The target was the ubiquitin-related modifier 1 homolog from Parachela.

Target sequence: MPPRDIRVEFAGGVELLFDNQKQLDIPISKFHDPSHPAKENLTYTVRDLLQLLKDRYLKQRLELFLQGDNVKPGILVVINDCDWELMGGPDYELEPGDRVVFISTLHGG

Starting minibinder: MKENEKEIKRLKEELEEYMEVIKELKKMIRALGNSSPEFSPEEERLYFELREERRFFNRLATRVYFEIKALEAAQ

Predicted complex (target, then binder):
């Protein structure tokens, strides 16, 4: 079966913000927003994923995951084992079967 | 420093080659995933192999990318 989900993984302590879930499988259909019909007929980006995670999955401490509409500095984003900066960062267009990993790289003092 | 600048240029060229391979693999994976609601056993194997090959080049690209960043930070 062709995949229909985005695999999201958390590491380095980020999972604590998501009820200790280390991974989520998010159907593409979950990105649909009836109030934005034009968006529902287009591809979704990592920016859209960040908003979805914020609105539906994040359990606490938003300020440790996001800064504005972007990831908090110190969080590495890896898409299919590639650093997201090489893929367009927040503007990367998600595809079914993609694996997106959020890793905290904060240096503890 | 000029030696770091020359090495950075070489690494950027290498990175670009990997990114082109990754781009082609992504197109092939997308085309296969869009071709049928169900995969034959051969299509399942090919889909898996293409995704594994993409991961291989993704890792190479990322290593080169961070090497470039490290050299740039040393300047």
């Amino acid at each position: 079966m062709p995949p229909r989900d985005i695999r999201v993984e958390f590491a380095g302590g980020v999972e604590l913000l998501f009820d200790n879930q280390k991974q989520l499988d998010i159907p593409i259909s979950k990105f649909h927003d009836p109030s934005h019909p034009a968006k529902e007929n287009l591809t979704y980006t990592v920016r859209d994923l960040l908003q979805l995670l914020k609105d539906r999955y994040l359990k606490q401490r938003l300020e440790l995951f996001l800064q504005g509409d972007n990831v908090k500095p110190g969080i590495l984003v890896v898409i299919n084992d590639c650093d997201w900066e090489l893929m367009g960062g927040p503007d990367y267009e998600l595809e079914p079967g993609d694996r997106v990993v959020f890793i905290s790289t904060l240096h503890g003092g | 420093m000029k030696e770091n600048e020359k090495e950075i240029k070489r690494l950027k060229e290498e990175l670009e080659e990997y990114m082109e391979v990754i781009k082609e693999l992504k197109k092939m994976i997308r085309a296969l995933g869009n071709s049928s609601p169900e995969f034959s056993p051969e299509e399942e194997r090919l889909y898996f192999e293409l995704r594994e090959e993409r991961r291989f080049f993704n890792r190479l690209a990322t290593r080169v990318y961070f090497e470039i960043k490290a050299l740039e930070a040393a300047q």

All structures and binding outcomes here were computed predictions, not measurements.

## Round 1: positions 33 and 38

Carrying p.Gly33Leu/p.Glu38Asp, the binder was predicted to attach far more firmly, and this became the reference. In its first helix, Gly33 had only grazed target Pro2, whereas leucine lay against target Pro3 and Glu95. Loop residue 38 stayed marginal either way. Added nonpolar contact with the proline-rich N-terminus was the likelier cause, though neither mutation was tested alone.

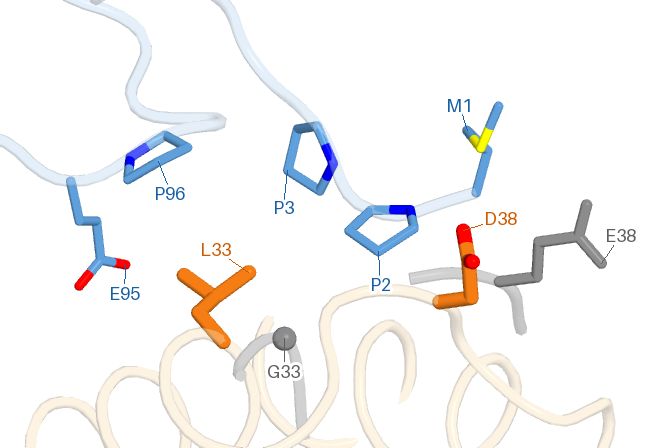
Close-up of p.Gly33Leu/p.Glu38Asp near target Met1, Pro2, Pro3 and Glu95, with old side chains gray, new ones orange and target residues blue. Each close-up shows one of several predicted models, with close polar atoms joined by dashes; the description keeps to bonds found in a majority of the models.

## Round 2: positions 26 and 55

For p.Lys26Phe/p.Arg55His, the computed call was no real difference, so the reference stayed. Phe26 gave up lysine's hydrogen bonds to target Tyr92 and Glu93 and its salt bridge to Glu95, resting against Met87 and Tyr92 instead. In the second helix, His55 touched target Asn80 but lost arginine's salt bridge to Asp81. New contacts, including a bridge from binder Arg30 to target Glu95, may have offset the losses.

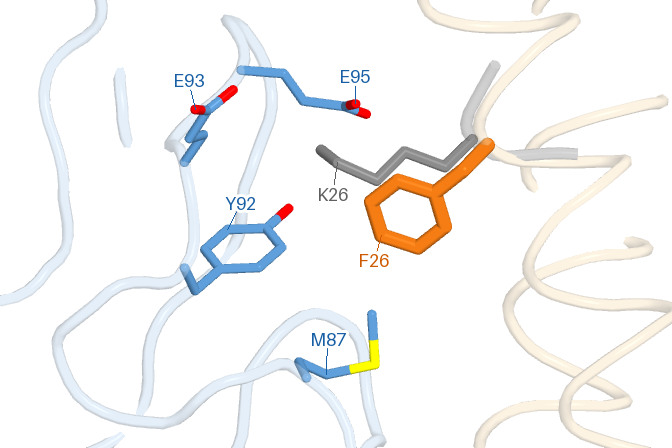
Close-up of p.Lys26Phe with target Met87, Tyr92, Glu93 and Glu95.

## Round 3: positions 29 and 33

The pair p.Ile29His/p.Leu33Tyr appeared inconsequential for predicted binding and was not kept. His29 lost isoleucine's faint contact with target Glu95. Tyr33 reached target Pro2, Pro3 and Pro96 and hydrogen-bonded to the Pro3 backbone. Aromatic rings generally suit prolines, but binder Lys26 and Arg51 lost polar contacts, perhaps cancelling any benefit.

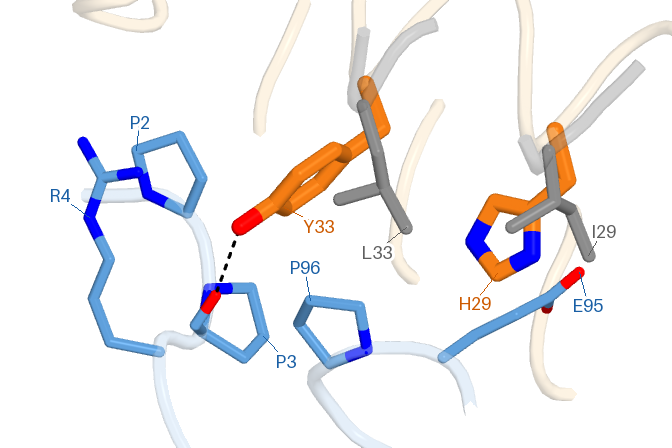
Close-up of p.Ile29His/p.Leu33Tyr with target Pro2, Pro3, Glu95 and Pro96.

## Round 4: positions 15 and 58

After p.Leu15Gly/p.Asn58His, modelled binding fell far below the reference, and the pair was dropped. Leu15 had rested on target Leu86, while Asn58 had touched target Cys82 and hydrogen-bonded to the Asn80 backbone. The variant could not be placed reliably, so its contacts were unknown. Glycine might have removed a hydrophobic support and loosened the first helix, or histidine might have crowded the target's loop.

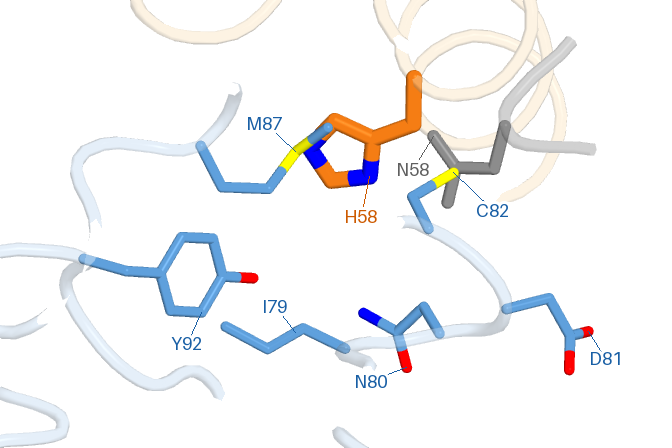
Close-up of p.Asn58His with target Asn80, Asp81 and Cys82.

## Round 5: position 37

With p.Pro37Met, the binder was expected to hold about as firmly as before, and the reference stood. Both proline and methionine merely brushed target Pro2 from the loop between the binder's helices. A longer nonpolar side chain apparently found little to cover there.

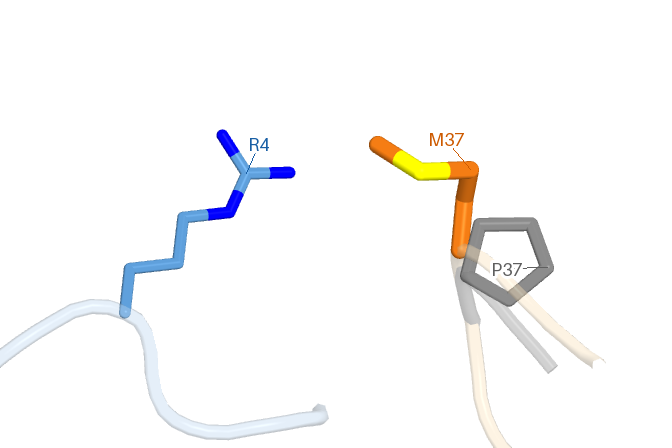
Close-up of p.Pro37Met with target Arg4.

## Round 6: positions 30 and 65

For p.Arg30Lys/p.Tyr65Leu, the predicted call was better, making this the new reference. Lys30 lost arginine's salt bridge to target Glu93 and had no lasting contact. In the second helix, Leu65 kept tyrosine's contacts with target Asp83 and Leu86 but released Glu85, which formed a salt bridge with binder Lys69. Leucine may have suited Leu86 while leaving room for that bridge, although the two mutations were not separated.

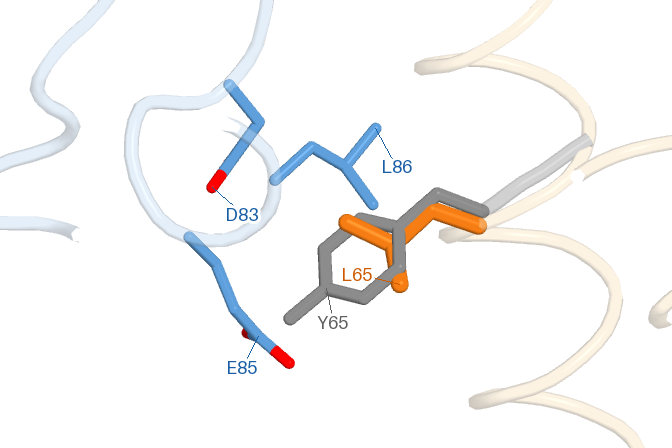
Close-up of p.Tyr65Leu with target Asp83, Glu85 and Leu86.

## Round 7: position 39

The mutation p.Phe39Trp appeared beneficial to predicted binding and was carried forward. From the binder's loop, phenylalanine had covered only target Pro2, while tryptophan spread across Met1, Pro2 and Pro3. Its broader ring system probably buried more of this nonpolar stretch, and as the only change it could take the credit.

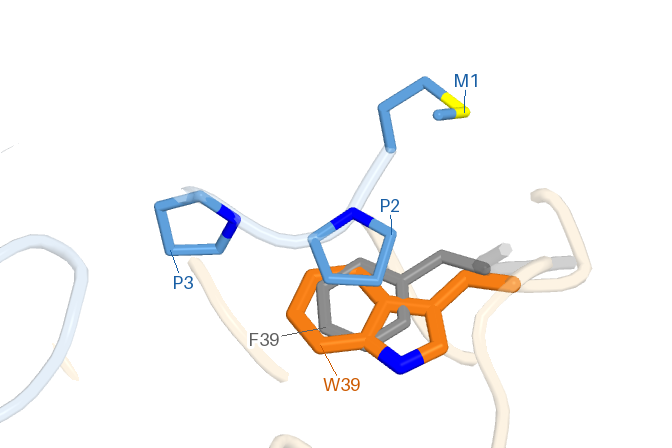
Close-up of p.Phe39Trp with target Met1, Pro2 and Pro3.

## Round 8: position 58

In the model, p.Asn58Gly moved binding upward, and it joined the reference. Asparagine's hydrogen bond to the target Asn80 backbone disappeared, and glycine only skimmed Asn80, Asp81 and Cys82. Nearby, binder Arg54 gained a salt bridge to target Asp98, and binder Arg55 settled against Asn80 and Arg99 while losing its bridge to Asp81. Binder Arg51 also lost its hydrogen bond to the target Gly97 backbone.

Glycine usually costs helix stability, but removing the side chain may have let the helix sit more snugly against the target's loop. That would also fit the poor result with histidine in round 4, without proving its cause.

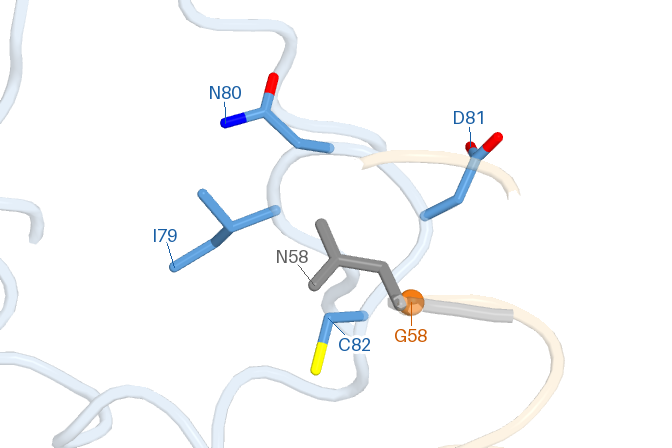
Close-up of p.Asn58Gly with target Asn80, Asp81 and Cys82.

## Round 9: position 62

Carrying p.Thr62Ile, the binder was predicted to attach far less firmly, so threonine stayed. From the second helix, Thr62 had hydrogen-bonded to the backbone of target Asp81 and Asp83. Isoleucine still touched Asp83 but made neither bond, and binder Arg55 drew away from target Asn80 and Arg99. Replacing the hydroxyl with hydrocarbon probably left polar backbone groups without a partner.

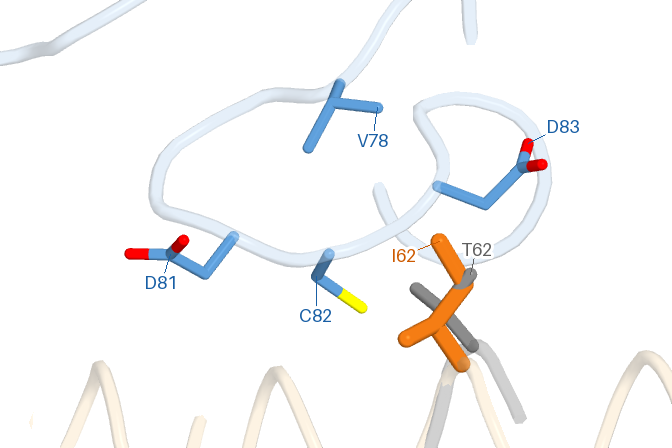
Close-up of p.Thr62Ile with target Asp81, Cys82 and Asp83.

## Round 10: position 54

For p.Arg54Gln, the computed call was about the same, and arginine was retained. Glutamine preserved the contact with target Asn80 but lost the salt bridge to Asp98. That bridge seemed dispensable, or was offset by gains such as a hydrogen bond from binder Arg51 to the target Pro96 backbone.

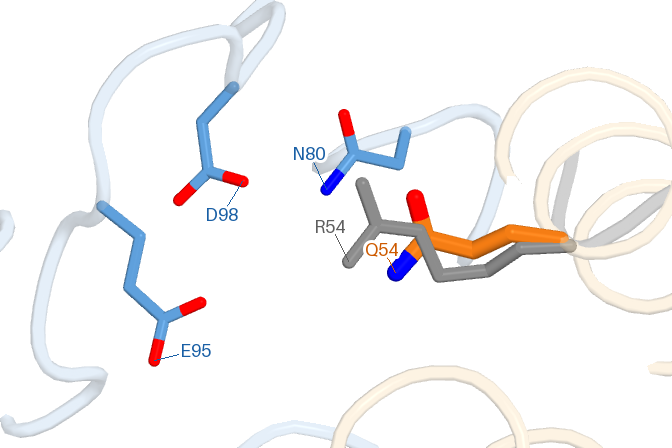
Close-up of p.Arg54Gln with target Asn80, Glu95 and Asp98.

## Round 11: positions 23 and 26

The pair p.Lys23His/p.Lys26Arg appeared to leave predicted binding unchanged and was set aside. Residue 23 made no lasting target contact in either form. Lys26 by then only grazed target Tyr92 and Glu95, while arginine lay on Tyr92, hydrogen-bonded to the Glu93 backbone and paired with Glu95. These additions brought no evident benefit, possibly because exposed polar contacts compete with water.

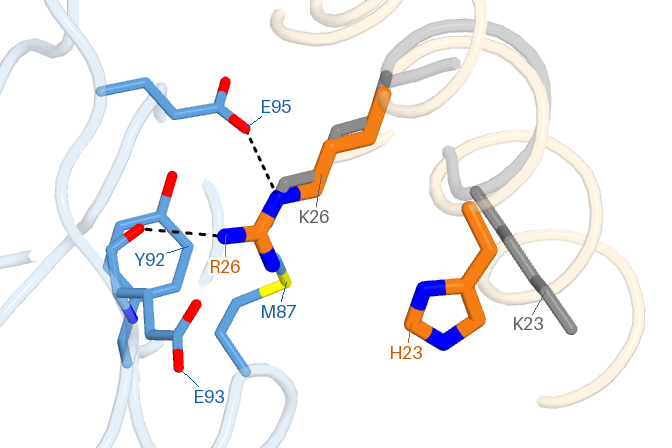
Close-up of p.Lys23His/p.Lys26Arg with target Tyr92, Glu93 and Glu95.

## Round 12: positions 44 and 47

After p.Glu44Trp/p.Tyr47His, modelled binding moved downward from the reference, and both were discarded. Early in the second helix, Trp44 traded glutamate's hydrogen bond to the target Met1 backbone for contact with Met1, Pro2 and Pro3. His47 still met target Pro3, but with a smaller ring. The lost bond, reduced cover of Pro3, or competition with binder Trp39 for the same residues could each have contributed.

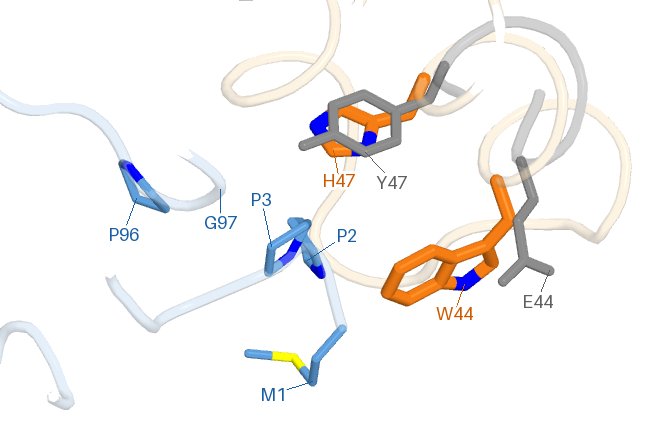
Close-up of p.Glu44Trp/p.Tyr47His with target Met1, Pro2 and Pro3.

## Round 13: position 69

With p.Lys69His, the binder was expected to attach with much the same firmness, so lysine remained. Near the end of the second helix, its salt bridge to target Glu85 became a histidine hydrogen bond. A polar partner seemed sufficient there, even without a full positive charge.

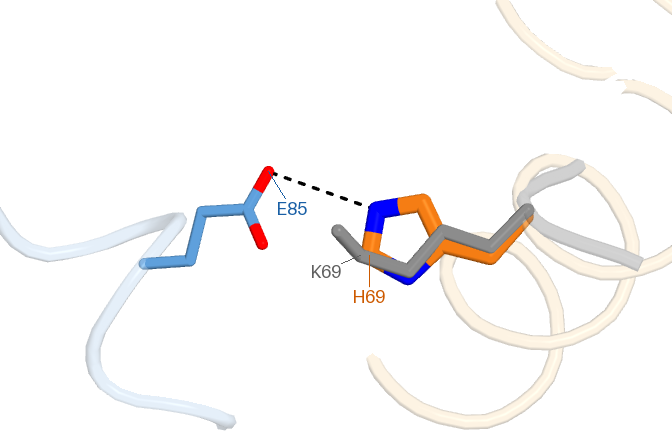
Close-up of p.Lys69His with target Glu85.

## Round 14: positions 26 and 55

For p.Lys26Arg/p.Arg55Tyr, the predicted call was no real difference, leaving the reference in place. Arg26 again engaged target Tyr92, Glu93 and Glu95, and binder Lys30 also paired with Glu95. Tyr55 kept arginine's contacts with target Asn80 and Asp81 while ending the close approach to the like-charged target Arg99. The electrostatics looked more favorable, so the contacts did not explain the flat result.

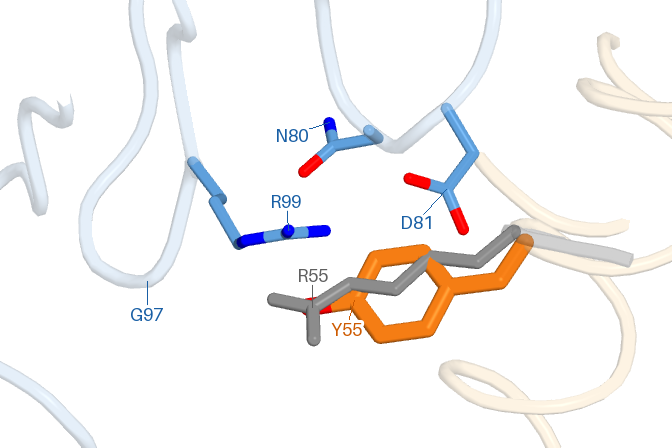
Close-up of p.Arg55Tyr with target Asn80, Asp81 and Arg99.

## Round 15: position 55

On its own, p.Arg55Tyr appeared inconsequential for computed binding and was not adopted. Tyrosine again lay against target Asn80 and Asp81 without touching Arg99. Any repulsion between the two arginines had presumably been mild, or balanced by their contact.

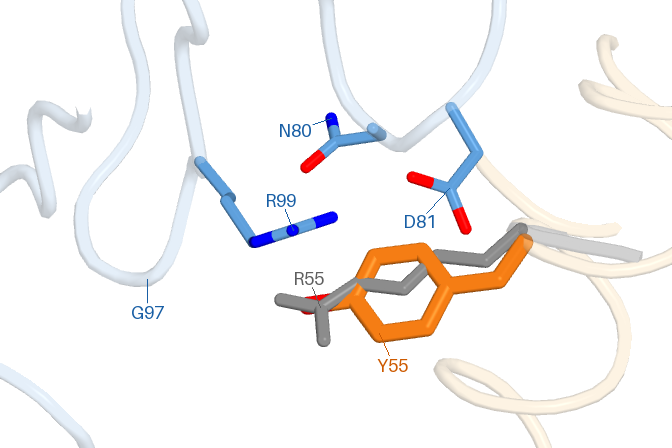
Close-up of p.Arg55Tyr with target Asn80, Asp81 and Arg99.

## Round 16: positions 36 and 62

Following p.Ser36Leu/p.Thr62Ala, modelled binding dropped sharply, and the reference was kept. In the loop, Leu36 lost serine's slight contact with target Pro2. Ala62 lost threonine's hydrogen bonds and only grazed target Asp81, while the backbone hydrogen bond between binder Arg59 and target Asp81 also vanished. Leu36 could not be cleared of blame, but poor results with both larger isoleucine and smaller alanine pointed to the missing hydroxyl.

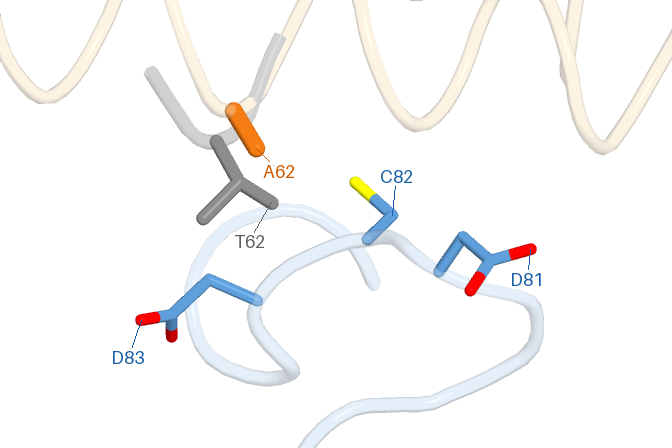
Close-up of p.Thr62Ala with target Asp81, Cys82 and Asp83.

## Round 17: position 56

Carrying p.Phe56Lys, the binder was predicted to hold about equally firmly, and the reference stayed. Neither side chain at this second-helix position made lasting contact with the target, which probably explained why such a large chemical change mattered so little.

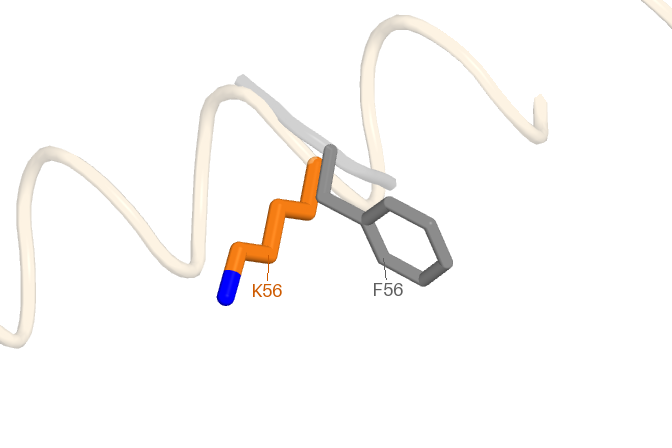
Close-up of p.Phe56Lys, with no target residue near enough to be drawn.

## What the predictions favored

The best design came from round 8 and carried p.Arg30Lys/p.Gly33Leu/p.Glu38Asp/p.Phe39Trp/p.Asn58Gly/p.Tyr65Leu. It was predicted to bind far better than the start, with a confidently modelled interface.

Final sequence: MKENEKEIKRLKEELEEYMEVIKELKKMIKALLNSSPDWSPEEERLYFELREERRFFGRLATRVLFEIKALEAAQ

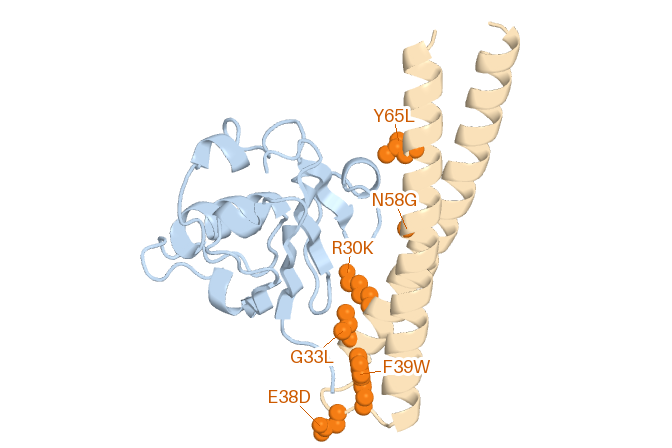
The final complex, with the target pale blue, the binder pale orange and side chains that differ from the start as orange spheres.

At the target's Met1, Pro2 and Pro3, the predictions favored broad nonpolar cover from binder Trp39, alongside Leu33 and Tyr47, with Glu44 hydrogen-bonding to the Met1 backbone. Along the target's loop from Asn80 to Asp83, they favored glycine at binder position 58 and a hydroxyl-bearing threonine at 62. Binder Arg59 paired with target Asp81 and Phe66 rested on Leu76 and Asp83, though neither was varied. Around target Leu86, the favored design placed hydrophobic Leu15, Met19 and Leu65, with lysine or histidine at 69 serving Glu85 about equally.

Extra salt bridges to target Glu95 offered no evident predicted gain, and binder positions 26, 37, 54, 55 and 56 tolerated the replacements tried. The clearest thing to avoid was losing the hydroxyl at 62. On the weaker evidence of paired mutations, the predictions also argued against stripping Leu15 while enlarging residue 58, and against replacing Glu44 and Tyr47 with tryptophan and histidine.